Researcher: The target is a VapC toxin family PIN domain ribonuclease from unclassified Bacteroidota: MTYGFDTGFFYRLLDNPDAEAHVREIWAEVLHGTATGVLSFLVCFELYRHGLRGSLPREQTETLVADLPKACRVTPVSSLARCERTARLAHGNGLSMADAFILEAALDHRAERIYTTDADMQRYEGDDLEIVLL

The starting design is a 67-residue minibinder: MSLVEFFRQLQQSMENLIKLFRKLIEKRESDDDDDDDEDDLYDDLKELEEMKEEFKKIYDELVKESQ

Predicted structure:
């Protein structure tokens, strides 16, 4: 199984872990290697910013962000074709550029699901990938 | 890998992404068929450049703290 994650998934993982057992169980699949996690590089940037600004616990957030390239596939968009697909996903579905990069990365890696806290992600209606709202 | 080195690579990735979007705009301008998409792509590029500026601030702070 290959999962995409947005920033909001990790925000819940860090902000209130005792109340989010479901989120921890999904993340445990990635840590145990039974699932592959896929991230846009923008998720790493946004998470680090939350730690610096104090909206997330800084030390735990920095530890997670440092581990993300080891635990997940964290790849930037590296071709014109992928940039074009990202732009079309953003404008065709009314998504922010950050959400479009997350969606494109998941599609590029043939993820079966994206776990998200953002209902706007559900605007994507393709059959190739399930949007799971947490 | 250290957080400083990881974020240096992310900064480079953002710069490369902006270059790719500029190339996409150039490609669209040469085609003459995609006038509506050009306005959207300029808006996308502006958003990316704003994100790059914020990332630079965060990276500079990370470097200071790692001294």
């Amino acid at each position: 199984m290959t999962y995409g994650f947005d920033t909001g998934f990790f925000y819940r993982l860090l902000d209130n872990p005792d109340a989010e057992a479901h989120v921890r169980e999904i993340w445990a699949e990635v840590l145990h290697g039974t699932a592959t996690g896929v991230l846009s590089f923008l998720v790493c940037f946004e998470l680090y910013r939350h730690g610096l600004r104090g909206s997330l616990p800084r030390e735990q957030t920095e530890t997670l962000v440092a581990d993300l390239p080891k635990a997940c596939r964290v790849t930037p968009v590296s071709s014109l074709a992928r940039c074009e697909r990202t732009a079309r996903l953003a404008h065709g579905n009314g998504l922010s550029m950050a959400d479009a990069f997350i969606l494109e990365a998941a599609l590029d890696h043939r993820a079966e699901r994206i776990y998200t806290t953002d209902a706007d992600m559900q605007r994507y209606e393709g059959d190739d990938l399930e949007i799971v709202l947490l | 890998m250290s957080l400083v080195e990881f974020f240096r690579q992310l900064q480079q990735s953002m710069e490369n992404l902006i270059k790719l979007f500029r190339k996409l705009i150039e490609k669209r301008e040469s085609d003459d068929d995609d006038d509506d998409d050009e306005d959207d792509l300029y808006d996308d590029l502006k958003e990316l450049e704003e994100m790059k500026e914020e990332f630079k601030k965060i990276y500079d702070e990370l470097v200071k703290e790692s001294q």

Where do they meet?

Modeller: Two binder helices lie across a largely helical site. Helix 1 runs from the target's Y48 and V65, past F41 and the P76 to S79 loop, to E84. Helix 2 returns past the target's H91, M97 and F45 to R53 and R58. All structures and binding effects here are model predictions, and experiments might show otherwise. Each variant is compared with the template, the best design so far.

Researcher: Would K23Q make a stronger or weaker binder?

Modeller: Neither; predicted binding is comparable. Lysine and glutamine at this helix 1 position both just graze the target's L80, so the charge seems to contribute little.

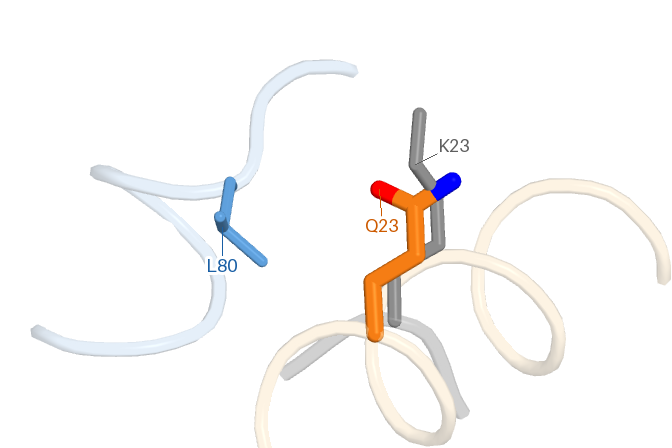
K23Q beside target L80, with the old side chain gray, the new one orange and target residues blue. Here and below, any dashes link polar atoms that lie close in one sampled model; only those that persist from model to model count as bonds in the text.

Researcher: What is your verdict on L10I?

Modeller: Neutral in the prediction. Both isomers pack against the target's F41 from helix 1, although the binder's S13 loses that contact. The site appears to accept either shape, and leucine stays.

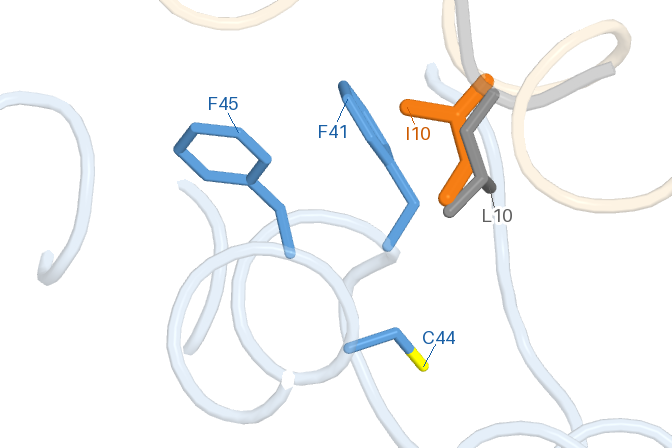
L10I with target F41, C44 and F45.

Researcher: Would L3F/R28Q/D44E bind better or worse than the template?

Modeller: Worse, as modelled. F3 keeps leucine's contacts near the start of helix 1, but Q28 gives up a salt bridge to the target's E84. On helix 2, E44 loses the hydrogen bond to the target's H91, which the binder's D40 picks up. The polar losses may matter, but no substitution can be singled out.

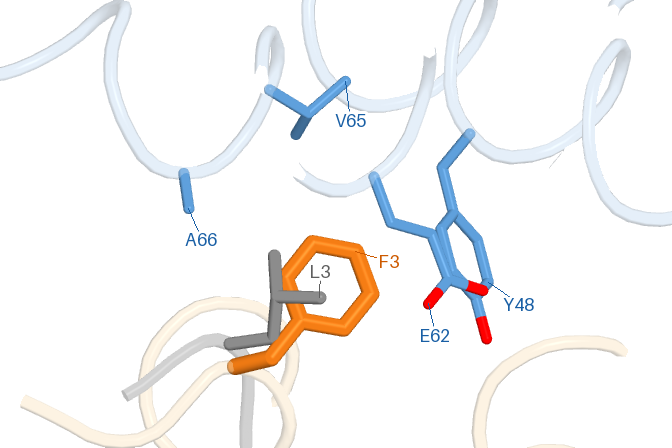
L3F with target Y48, E62, V65 and A66.

Researcher: Does E47N strengthen or weaken binding?

Modeller: Neither, by the prediction. The glutamate on helix 2 rests against the target's M97, while the shorter asparagine has no lasting contact. That bit of packing looks dispensable.

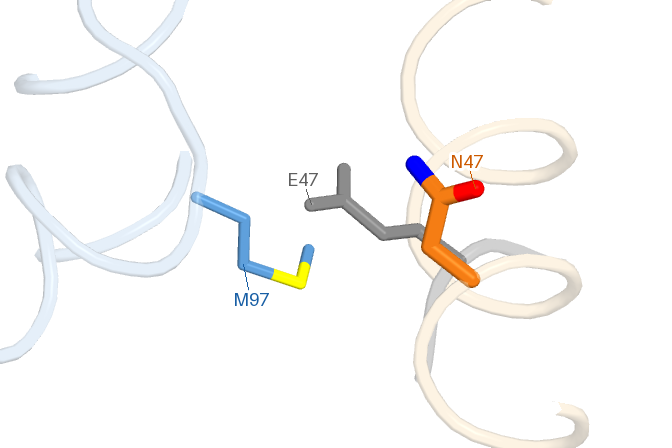
E47N beside target M97.

Researcher: How would you judge D40N?

Modeller: Neutral; computed binding is flat. Aspartate and its similarly sized amide both lie against the target's H91 from helix 2, suggesting the charge is unnecessary. The template is still the starting design.

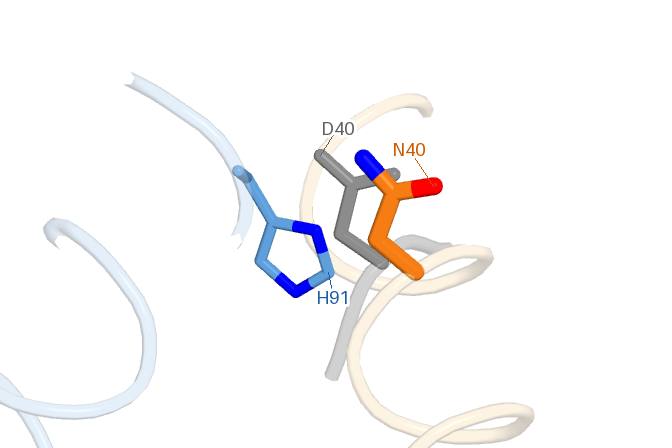
D40N beside target H91.

Researcher: Is F55R better or worse?

Modeller: It is predicted to be worse. The phenylalanine on helix 2 packs against the target's F45, which arginine hardly reaches. The binder's L3, F6 and F7 each lose a contact too, so the ring may help seat both helices.

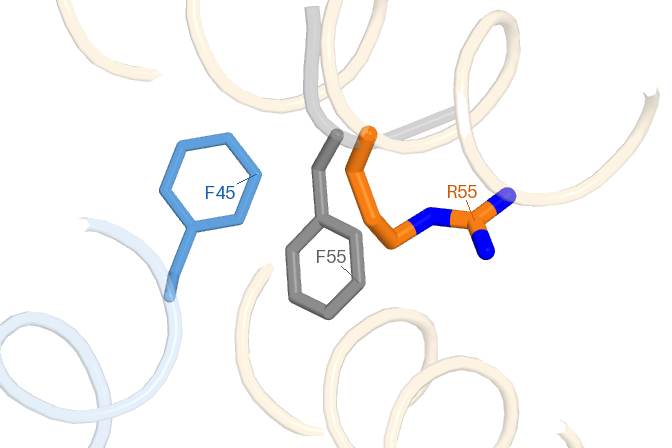
F55R beside target F45.

Researcher: Would you expect S13D to be stronger or weaker?

Modeller: Stronger in the model, and it enters the template. Aspartate in the middle of helix 1 touches the target's F41 and P76 just as serine does. No salt bridge appears, and the contacts leave the gain unexplained.

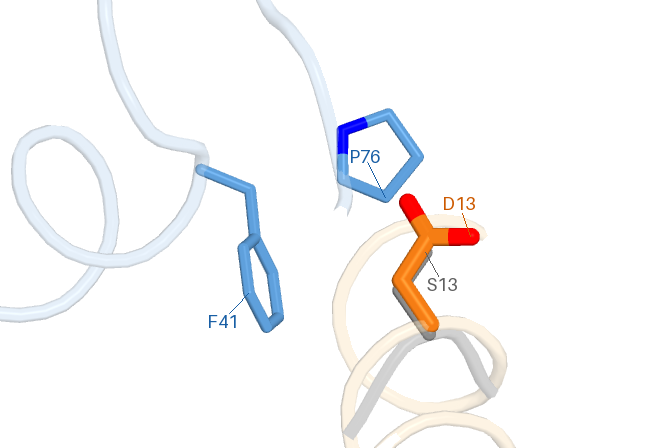
S13D with target F41 and P76.

Researcher: What verdict does L3Q get?

Modeller: Unfavourable; predicted binding falls. Leucine nestles among the target's Y48, E62, V65 and A66, whereas glutamine keeps only E62. A polar amide is probably a poor match for this mostly nonpolar patch.

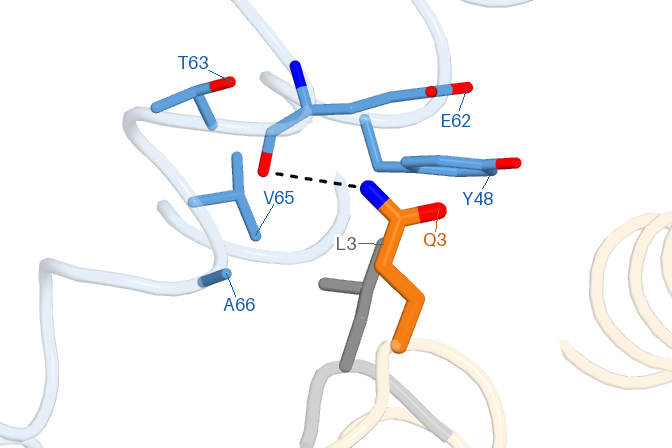
L3Q with target Y48, E62, T63, V65 and A66.

Researcher: How does D44Y compare with the template?

Modeller: It is predicted to bind better and is carried forward. Aspartate hydrogen-bonds to the target's H91 and touches M97. Tyrosine gives up that bond but spreads over A87, A90 and M97, while the binder's D40 takes over bonding to H91. The ring plausibly helps by covering more nonpolar surface.

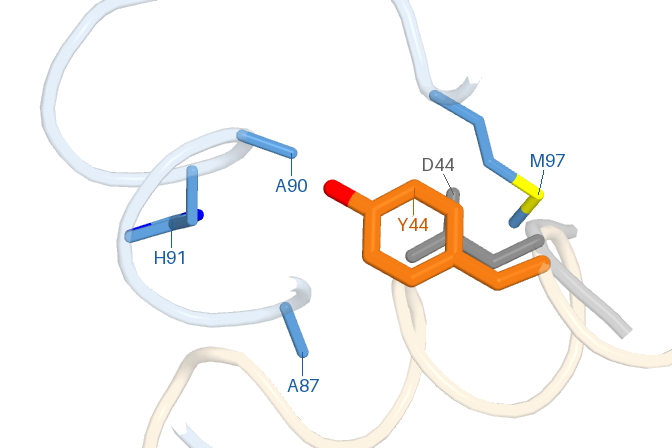
D44Y with target A87, A90, H91 and M97.

Researcher: Is F6Y/F7W/E47D a stronger or weaker binder?

Modeller: Weaker, according to the model. On helix 1, Y6 keeps the target's C44, V65 and P69 but loses V74, and W7 keeps Y48 while trading V65 for F45. D47 still touches the target's M97. Enlarging neighbouring rings together may disturb the fit, though their effects cannot be separated.

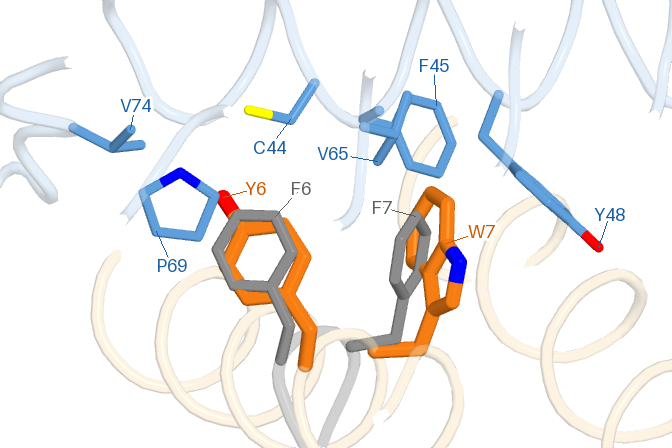
F6Y/F7W with target C44, F45, Y48, V65, P69 and V74.

Researcher: And your verdict on L62V?

Modeller: Favourable; computed binding rises, and valine joins the template. Late in helix 2, leucine only brushes the target's Y48, whereas valine packs against L52. Some contacts elsewhere are lost, but the binder's L3 gains a backbone hydrogen bond with the target's Y48, L10 reaches C44 and M14 reaches F45. The smaller side chain may let the helices settle differently.

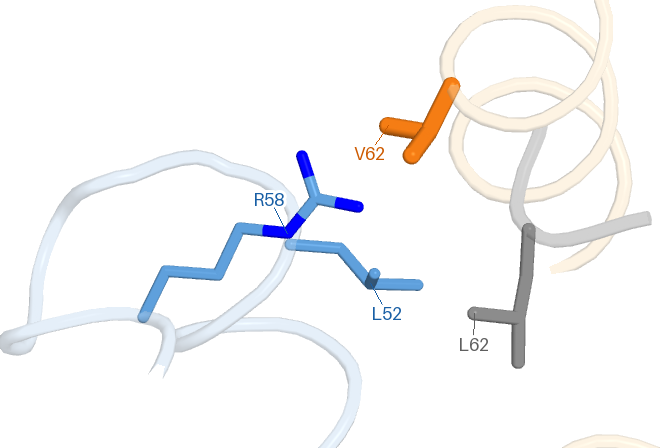
L62V with target L52 and R58, the old binder laid onto the new pose.

Researcher: Would M51K bind better or worse?

Modeller: Worse, in the prediction. Methionine on helix 2 packs against the target's F45, while lysine moves to M97 and finds no salt bridge. The backbone bond between binder L3 and target Y48 also disappears. In this setting, lysine seems to give up nonpolar packing without a partner for its charge.

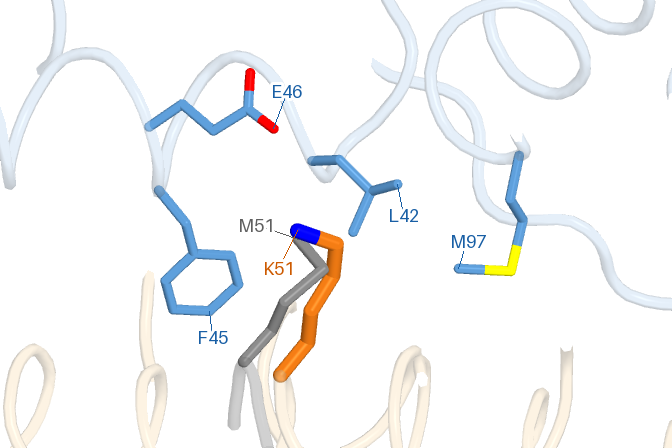
M51K with target L42, F45, E46 and M97.

Researcher: Stronger or weaker with I58L?

Modeller: Weaker, as computed. Isoleucine on helix 2 contacts the target's R49, L52 and R53, and leucine lets go of R49. The binder's Y59 also loses the target's L52, and L3 loses its backbone bond. Since the residues are isomers, the position of the branch probably matters.

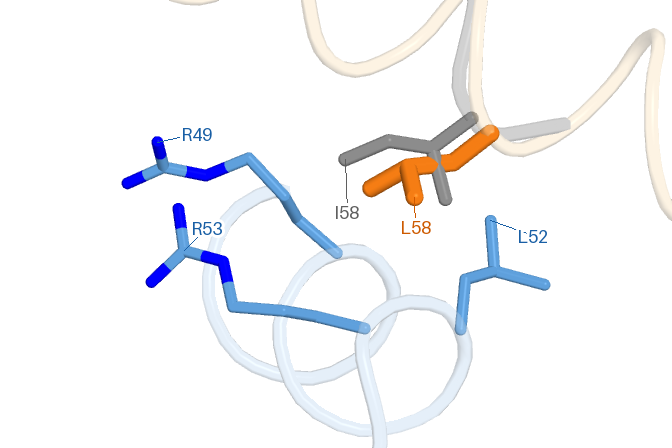
I58L with target R49, L52 and R53.

Researcher: What do you make of F6W?

Modeller: Predicted binding is flat, so phenylalanine stays. Tryptophan keeps the target's C44, V65 and P69, adds V74 and hydrogen-bonds to the backbone of V65, while the binder's L3 loses A66. There appears to be room for a larger ring, but extra contacts need not bring a gain.

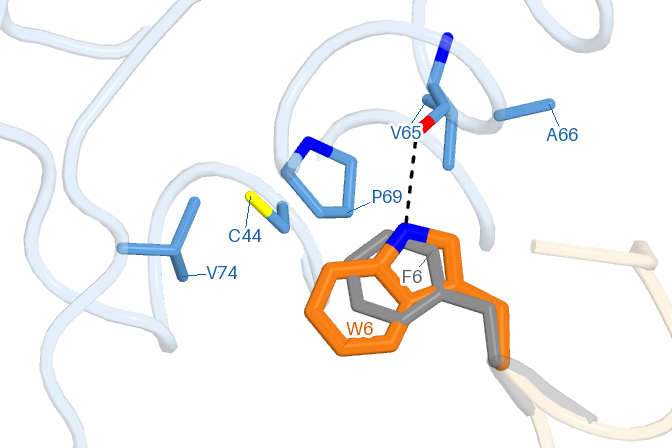
F6W with target C44, V65, A66, P69 and V74.

Researcher: Does F7I/L20I/F55N do better or worse than the template?

Modeller: Far worse, by the model. I7 still meets the target's Y48, and I20 still lies along S78, S79, L80 and C83. But F55 in this template spans the target's F45, Y48, R49 and L52, and asparagine keeps only F45. Given F55R, losing the ring is the likeliest cause, although the other substitutions may contribute.

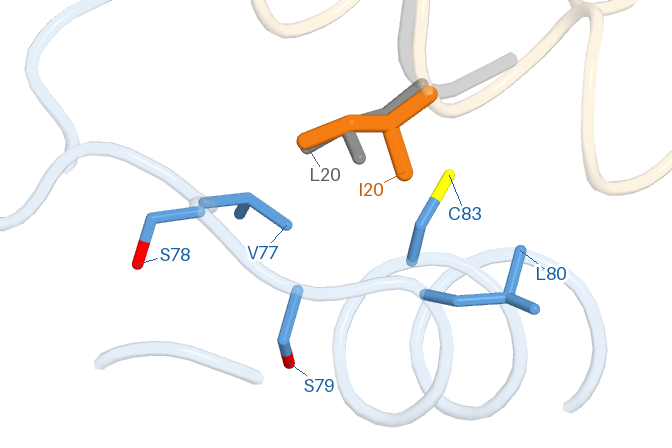
L20I with target V77, S78, S79, L80 and C83.

Researcher: Would L3Q be stronger or weaker on the current template?

Modeller: It is predicted to be much weaker. Leucine now packs against the target's Y48, E62 and A66 and makes the backbone bond with Y48. Glutamine loses that bond and merely skims Y48 and E62. Both templates thus suggest that this end of the helix needs a hydrophobic anchor.

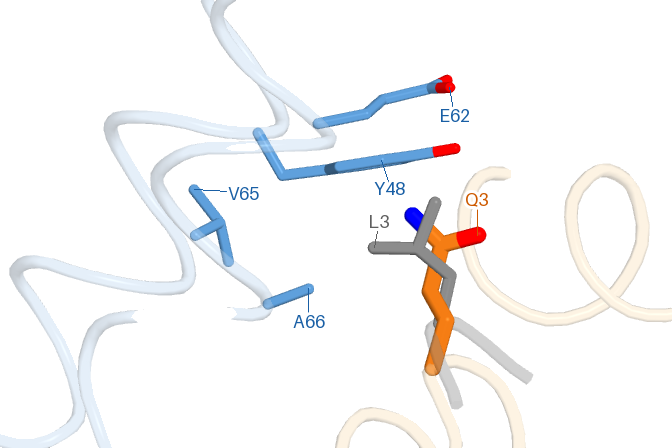
L3Q with target Y48, E62, V65 and A66.

Researcher: What is the verdict on F21M/D37H/M51K?

Modeller: Favourable; predicted binding rises, and all three are kept. On helix 1, M21 retains phenylalanine's contacts with the target's C83 and F101 and adds M97. H37, early in helix 2, touches the target's H91 as aspartate does. K51 now stays on the target's F45 and forms a salt bridge with E46, despite the like charge of R49 nearby. The binder's R28 loses its salt bridge, and D40 its hydrogen bond.

M51K alone is predicted to weaken binding, so its companions may allow lysine a better placement, but none can take the credit individually.

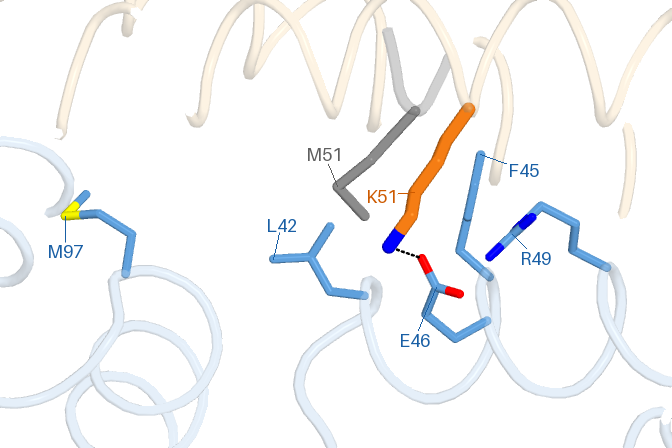
M51K with target L42, F45, E46, R49 and M97.

Researcher: Which design comes out best overall?

Modeller: The one carrying S13D/F21M/D37H/D44Y/M51K/L62V. It is predicted to bind far better than the starting design, with a confidently modelled interface.

Its sequence is: MSLVEFFRQLQQDMENLIKLMRKLIEKRESDDDDDDHEDDLYDYLKELEEKKEEFKKIYDEVVKESQ

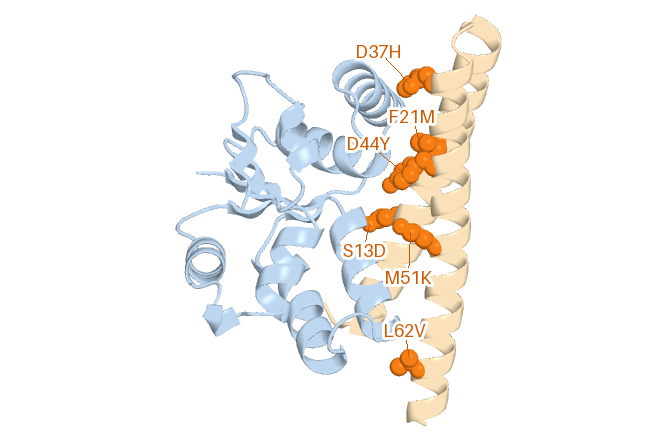
The final complex, with the target pale blue, the binder pale orange and side chains that differ from the start as orange spheres.

Researcher: What does this target want from a binder?

Modeller: The predictions favour a long hydrophobic face. On binder helix 1, that means leucine at 3 against the target's Y48, an aromatic at 6 by V65 and P69, and nonpolar residues at 10, 14, 17, 20 and 21 running from F41 to C83 and F101. Aspartate is preferred to serine at 13.

On helix 2, they favour tyrosine at 44 over the target's M97, phenylalanine at 55 against F45 and Y48, and isoleucine at 58 and valine at 62 against L52. Charged residues complete the interface, with binder K27 pairing with target E84, and binder E54 with target R49 and R53.

Binder positions 23, 40 and 47 tolerate losing their charge. The predictions argue against polar replacements at 3 or 55, leucine at 58, and lysine at 51 unless its surroundings let it reach the target's E46.